Replacements in an antibody Fv against dTDP-glucose synthase

The binder covers a run of strands and an adjoining N-terminal loop on dTDP-glucose synthase from Cyanophyceae, a surface where isoleucines lie among lysines and acidic side chains. VH faces the loop and the nearest strand, while VL lies across the strands beyond.

Target sequence: MRGEIDANSQVIGRVQIGQGSKIINSTIRGPVIIGENCHIENCFIGPYSSVANGVKLIDADIEHSVILKDATIIGIHQRIVDSVIGRRAKLEIAPQRPKALRFMIGDDSHVELV

Starting Fv: VH: DVQLQESGPSLVKPSQTLSLTCSVTGDSISRISQSWIRKFPGNRLEYMGYVNNGGGPYYNPSLKSRISITRDTSKNQYYLDLNSVTTEDTATYYCANWLTMYWGQGTLVTVSA VL: DIVLTQSPATLSVTPGNSVSLSCRASQSIDIDLHWYQQKSHESPRLLIKFAYVRESGIPSRFSGSGSGTDFTLSINSVETEDFGMYFCQQRKTNLLTFGGGTKLEIK

Backbone model:
């Protein structure tokens, strides 16, 4: 285990955590692979998930998903499942008050909203 | 609950080595990197460096060969040594948890002849 | 080094009014900008992380915004316990740097 994990976090099952990654107040249930230099705070990461290098996850619930390099997911309060999130993608609750959705997504994307 | 407490002398003479201890309770220093930060008179904050959870240090380049940050995991303590101090090293010194940036209480060290 | 410039240096406000504090970075730090409050004789207290994520236990009157180089800490309806020093900090690199601070004082 090469990452830094605070006392409030739980790591259960087969989990790999790369060097420089920070796990804060989070639960990780393997099998899960977490790359290097990630920031994971107040998250649940469930089985069959892969988190690439440099990813920031804050206030997120993820399962059975692939999060590619340098993506950021902040404050998405519904669980993200069966998903691929592209490199440097940003998924966030807007920090200010419009209640409208904004998308910057490209060809062949498939999004399901509930 | 993680607690950090700085200890050491409050007065150091110029050219001597400033040596401080940070005692950590509530977590193991082998899990999380440990930092030193200082606050000068006039409220300027300077990050001094860390020792990572594997024991490897990183130092602010401005402090280069004067600084050493070490640890003793059996005592759950880590240490700051700053060599060849001058009056410009007078500051409040804080130890801090790298991961969450919880800060200790701070200790004032005065460097004077 | 990534230089953080805070303005104004001092901000006088009557309790109940709202204020905004500025922090500008010398190069893009994306959202790796964090805000601290320090009252007299106390250690710094983390308020906002990653530009806009409020730390647990921080009142909702504190909010942050910005990305890249320009960042703002806003305090709606300032209360008497809010007076003190406010610092921004970047964590984009291993050499953490701080802004020079803004003193929030009673008018």

All structures and outcomes here are computed predictions, and real binding may differ. Numbering is sequential along each chain and follows no antibody scheme. Binder residues are marked VH or VL, and each variant is built on the best design so far, the working design.

VL K49R is predicted to be strongly unfavorable for binding. The framework lysine rests against target Glu41 and forms a salt bridge with it. Arginine does both too, so the contacts do not explain the loss.

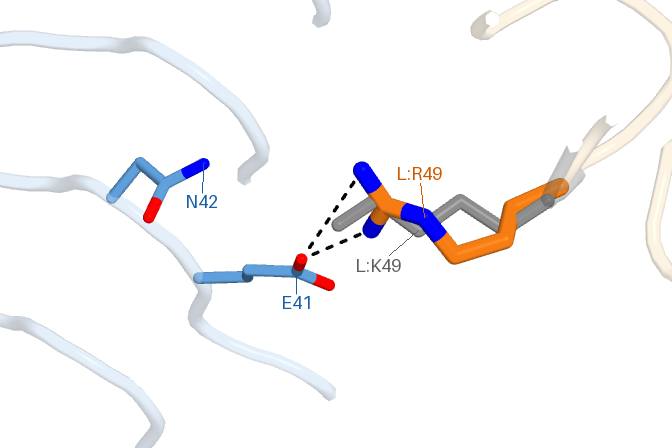
VL K49R beside target Glu41 and Asn42, with the old side chain gray, the new one orange and target residues blue. These views use one predicted model apiece and draw its polar contacts as dashes; the text goes by what most predictions agree on, which may be fewer bonds.

With VL K49Y, the binder is expected to grip the target far worse. Tyrosine has no positive charge to offer target Glu41, which may contribute, but the variant cannot be placed reliably. VL Lys49 stays.

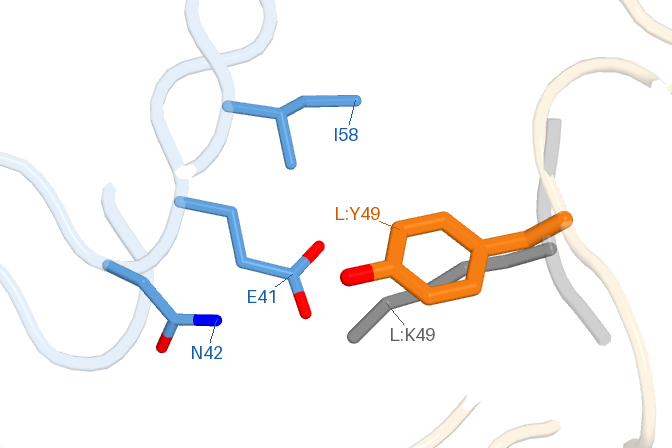
VL K49Y with target Glu41, Asn42 and Ile58.

The variant combining VH R31K/S33W with VL D32I is modelled as much the weaker binder. In the working design, VH Arg31 hydrogen-bonds to the backbone of target Ile5, VH Ser33 hydrogen-bonds to target Glu4, and VL Asp32 pairs with target Lys56. All these interactions are put at risk together, and the uncertain pose leaves the cause open.

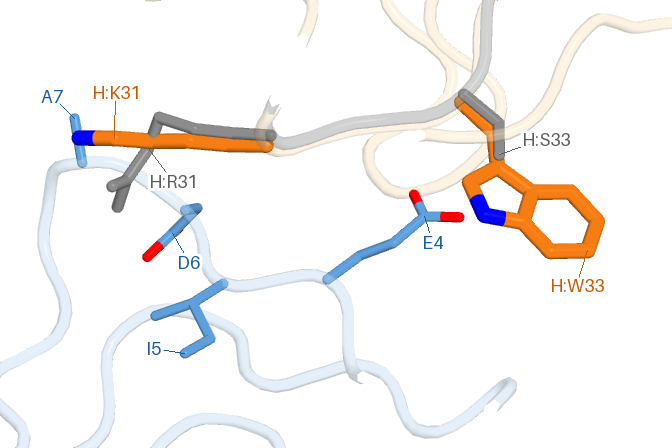
VH R31K/S33W, laid onto the earlier design's pose, with target Glu4 through Ala7.

Predicted affinity is far lower for VH S33R. This CDR-H1 serine holds target Glu4 through both backbone and side chain. Arginine would complement the charge, yet no dependable pose emerges, perhaps because it is too long for so close an approach.

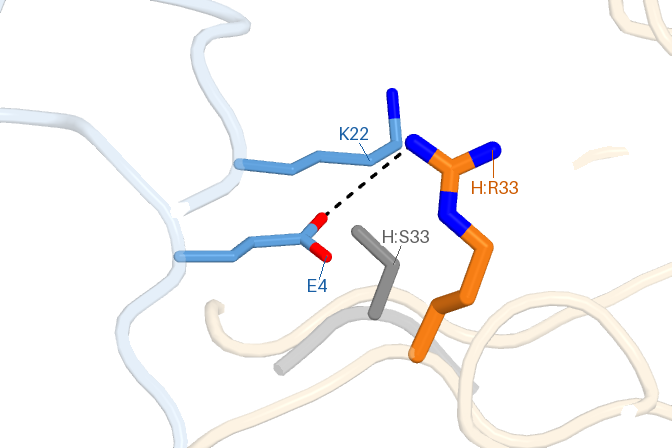
VH S33R with target Glu4 and Lys22.

VH I32R yields a much looser binder in the prediction. The isoleucine only grazes target Glu4, and the arginine's contacts are uncertain. Adding positive charge near this acidic loop is apparently not enough.

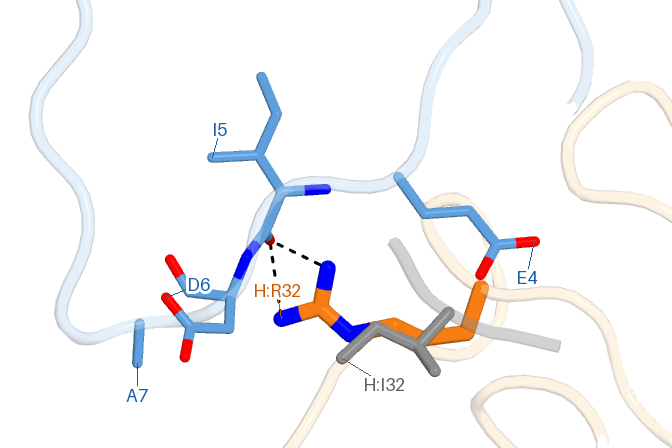
VH I32R with target Glu4 through Ala7.

VH S33K is computed to be strongly unfavorable. The hydroxyl that bonds to target Glu4 is gone, and the binding geometry is unresolved. As with arginine, a short hydrogen-bonding group seems to matter more than an opposite charge.

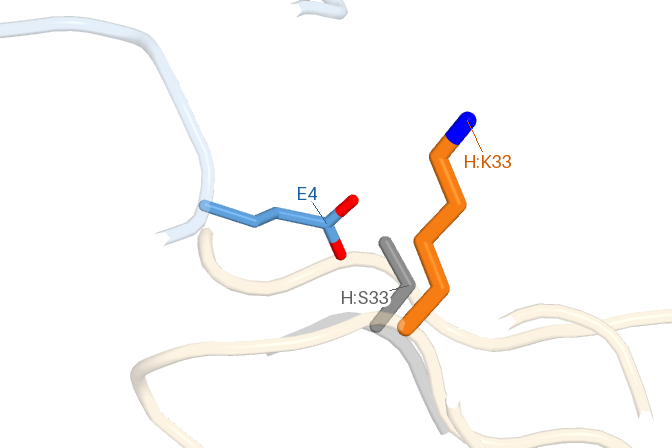
VH S33K beside target Glu4.

With VH N53K and VL F50Y/Y52F, the modelled grip is far worse. Beforehand, VH Asn53 lies against target Glu4, VL Phe50 against target His39, Lys56 and Ile58, and VL Tyr52 against target Ile74. VL Y52F removes the hydroxyl available to bond with target Glu92, but with combined replacements and no reliable pose, none can be singled out.

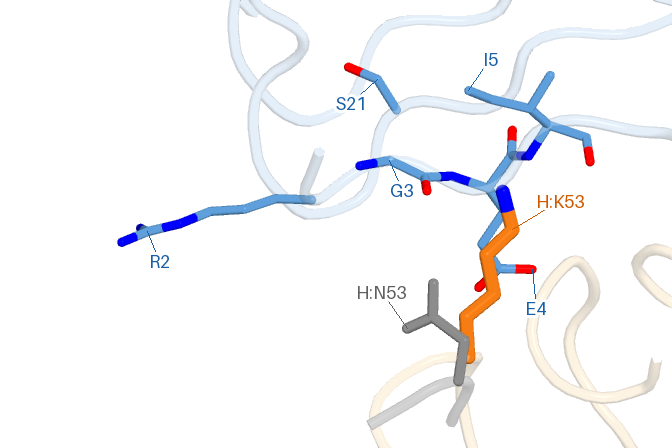
VH N53K, laid onto the earlier design's pose, with target Arg2 through Ile5 and Ser21.

The VL I31S variant is predicted to be much the weaker binder. This CDR-L1 isoleucine merely brushes target Thr72 and Ile74, and the serine cannot be located with confidence. Such light contacts hardly explain the loss, though the isoleucine may support its own loop. The starting Fv remains the working design.

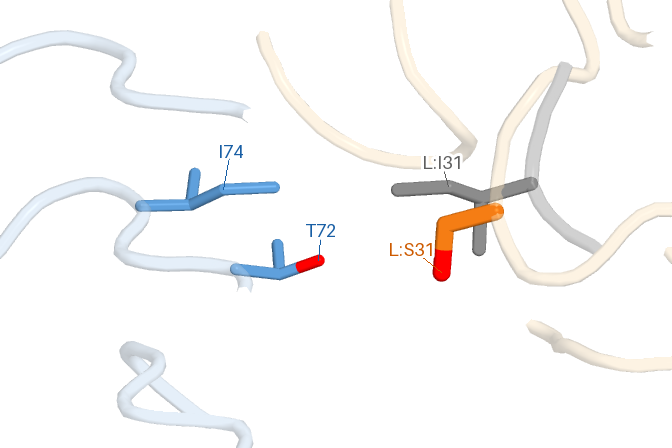
VL I31S with target Thr72 and Ile74.

For VH I32Y/G54E/W98D, expected affinity is higher. VH Tyr32 now lies against target Asp6, where the isoleucine only skimmed target Glu4. VH Asp98 keeps little of the tryptophan's contact with target Lys22, although its charge may suit that lysine, and VH Glu54, like the glycine, has no steady partner.

Elsewhere, VL Ile31 gains contact with target Lys56, VL Lys49 loses its packing against target Glu41, and VL Arg91 comes near the like-charged target Lys22. The gain belongs to the set, and all three replacements enter the working design.

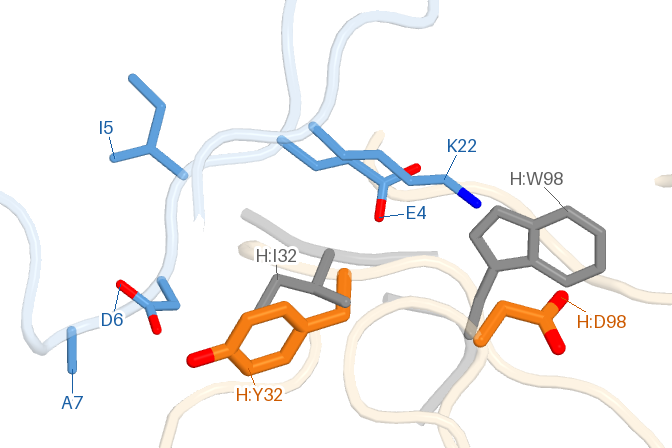
VH I32Y/W98D with target Glu4 through Ala7 and Lys22.

VH L99F yields a tighter predicted binder and is carried forward. The CDR-H3 leucine touches target Asp6, Lys22 and Ile24; phenylalanine keeps these and adds target Glu4 and Ile23. The broader ring probably fills the junction of loop and strand better, outweighing the packing that VH Arg31 loses against target Ile5 and Asp6.

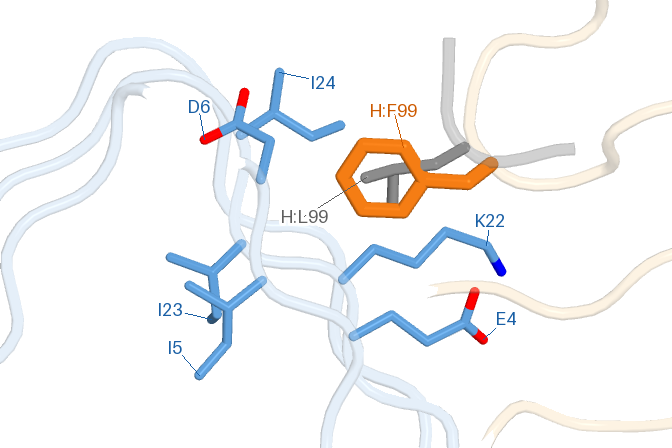
VH L99F with target Glu4 through Asp6 and Lys22 through Ile24.

VH R31I/Y32F/F99W is strongly unfavorable in the model. VH Ile31 touches target Ile5 but lacks the arginine's hydrogen bond to its backbone. VH Phe32 leaves target Asp6 and only grazes target Glu4, while VH Trp99, despite its size, loses target Glu4 and Ile23. Any of these changes could contribute.

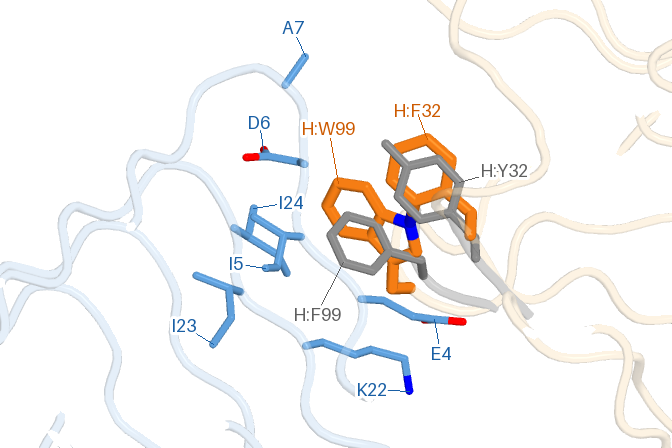
VH Y32F/F99W with target Glu4 through Ala7 and Lys22 through Ile24.

With VH E54Q and VL F50L/Y52W, the predicted grip is about the same. By now VH Glu54 forms a salt bridge with target Arg2, which glutamine exchanges for faint contacts with target Met1, Arg2 and Gln19. VL Leu50 retains target His39 and Lys56 but loses Ile58. VL Trp52 stays on target Ile74 without the bond to Glu92, and VL Val53 loses its contact with that isoleucine. A new hydrogen bond from VH Asn53 to target Gln19 may partly compensate. The working design is unchanged.

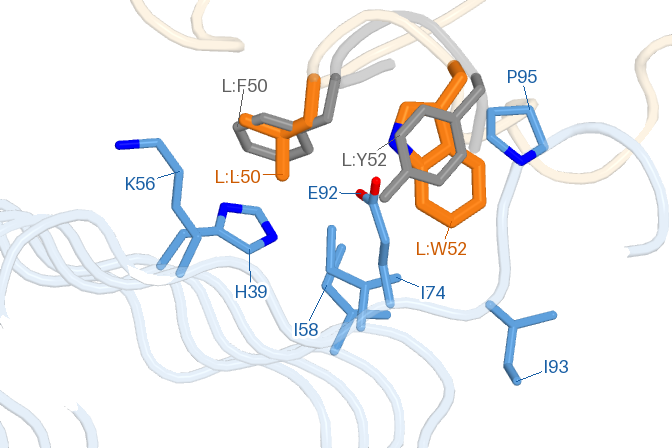
VL F50L/Y52W with target His39, Lys56, Ile58, Ile74 and Glu92.

The VH Y32I/D98E/F99Q variant is computed to be the weaker binder. VH Ile32 touches target Glu4 as well as Asp6, and VH Glu98 is as marginal to target Lys22 as the aspartate. VH Gln99 bonds to the backbone of target Glu4 but keeps only Lys22 and Ile24 of the ring's packing partners. VH Arg31 also loses its backbone bond to target Ile5, and VL Glu55 nears target Glu41. Together, the losses and the repulsion plausibly outweigh the new bond.

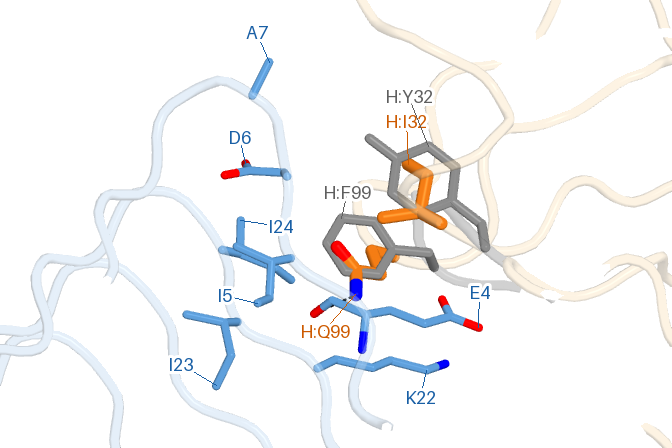
VH Y32I/F99Q with target Glu4 through Ala7 and Lys22 through Ile24.

Modelled affinity is far lower for VH S33N. Asparagine keeps the backbone hydrogen bond to target Glu4, but its side chain only rests there, and the salt bridge from VH Glu54 to target Arg2 disappears. Even a modestly larger polar group seems unable to reproduce the serine's geometry.

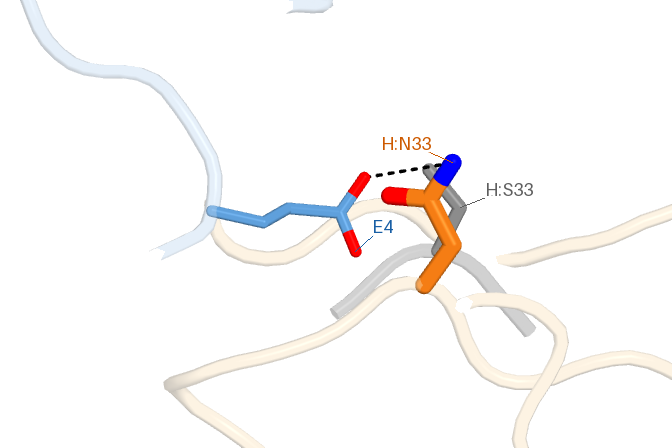
VH S33N beside target Glu4.

VH R31F is expected to yield a looser binder. Arginine bonds to the backbone of target Ile5 and lies against Ala7, whereas phenylalanine scarcely reaches target Glu4. VH Asn53 gains a bond to target Gln19, apparently too little to make up for the lost hold on the loop.

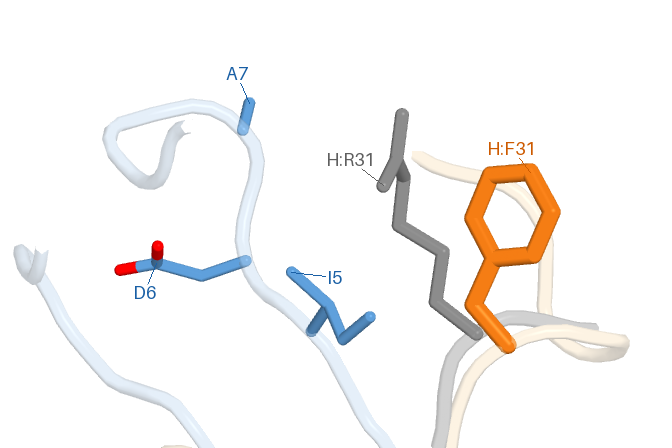
VH R31F with target Ile5, Asp6 and Ala7.

VH Q34W is predicted to be favorable for binding and is kept. Neither residue makes steady contact with the target, so the interface offers no direct explanation. Tryptophan might steady CDR-H1 next to VH Ser33.

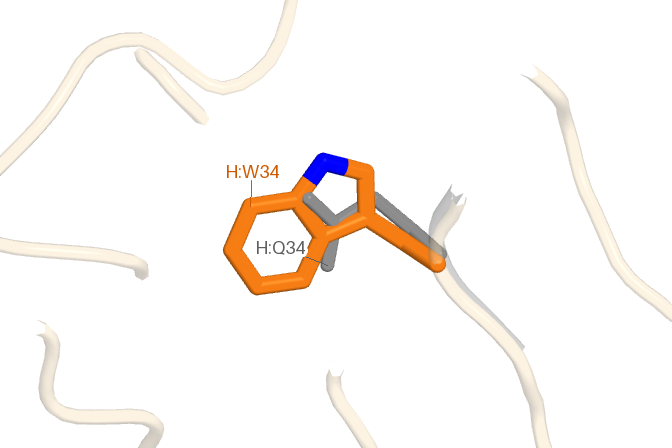
VH Q34W, with no target residue close enough to be drawn.

The best design overall carries VH I32Y/Q34W/G54E/W98D/L99F with VL unchanged. Its predicted binding is far better than that of the starting Fv, and its interface is modelled with confidence.

Final Fv: VH: DVQLQESGPSLVKPSQTLSLTCSVTGDSISRYSWSWIRKFPGNRLEYMGYVNNEGGPYYNPSLKSRISITRDTSKNQYYLDLNSVTTEDTATYYCANDFTMYWGQGTLVTVSA VL: DIVLTQSPATLSVTPGNSVSLSCRASQSIDIDLHWYQQKSHESPRLLIKFAYVRESGIPSRFSGSGSGTDFTLSINSVETEDFGMYFCQQRKTNLLTFGGGTKLEIK

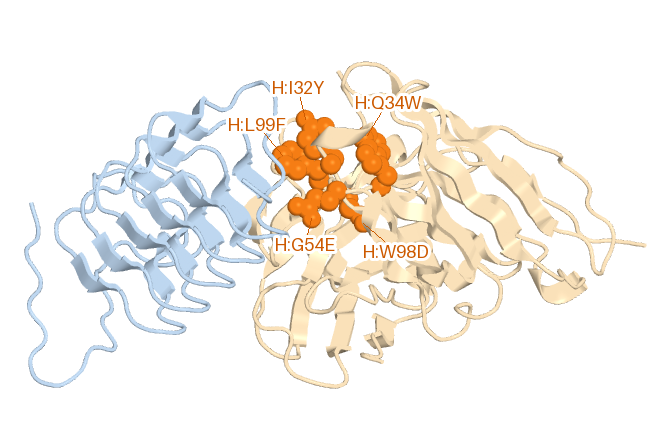
The whole final complex, with the target pale blue, the binder pale orange and side chains that differ from the start as orange spheres.

On this target, the predictions favor holding the N-terminal loop with well-placed hydrogen bonds: small VH Ser33 to target Glu4, VH Arg31 to the backbone of target Ile5, and VH Asn53 to the backbone of target Arg2 and Gly3. They favor phenylalanine at VH 99, spanning that loop and target Lys22 through Ile24, and tryptophan at VH 34, outside the contact surface. VH Tyr32, Glu54 and Asp98 are supported as a group.

Across the strands, the favored design pairs VL Asp30, Asp32 and Lys49 with target Lys90, Lys56 and Glu41, respectively. It keeps VL Ile31 and sets bulky, largely hydrophobic side chains at VL 50 and 52, where some variation appears tolerable. The predictions argue against enlarging VH Ser33, removing the hydrogen-bond donor at VH 31, putting serine at VL 31, exchanging VL Lys49 even for arginine, or placing long basic side chains at VH 32 or 33 simply because the target loop is acidic.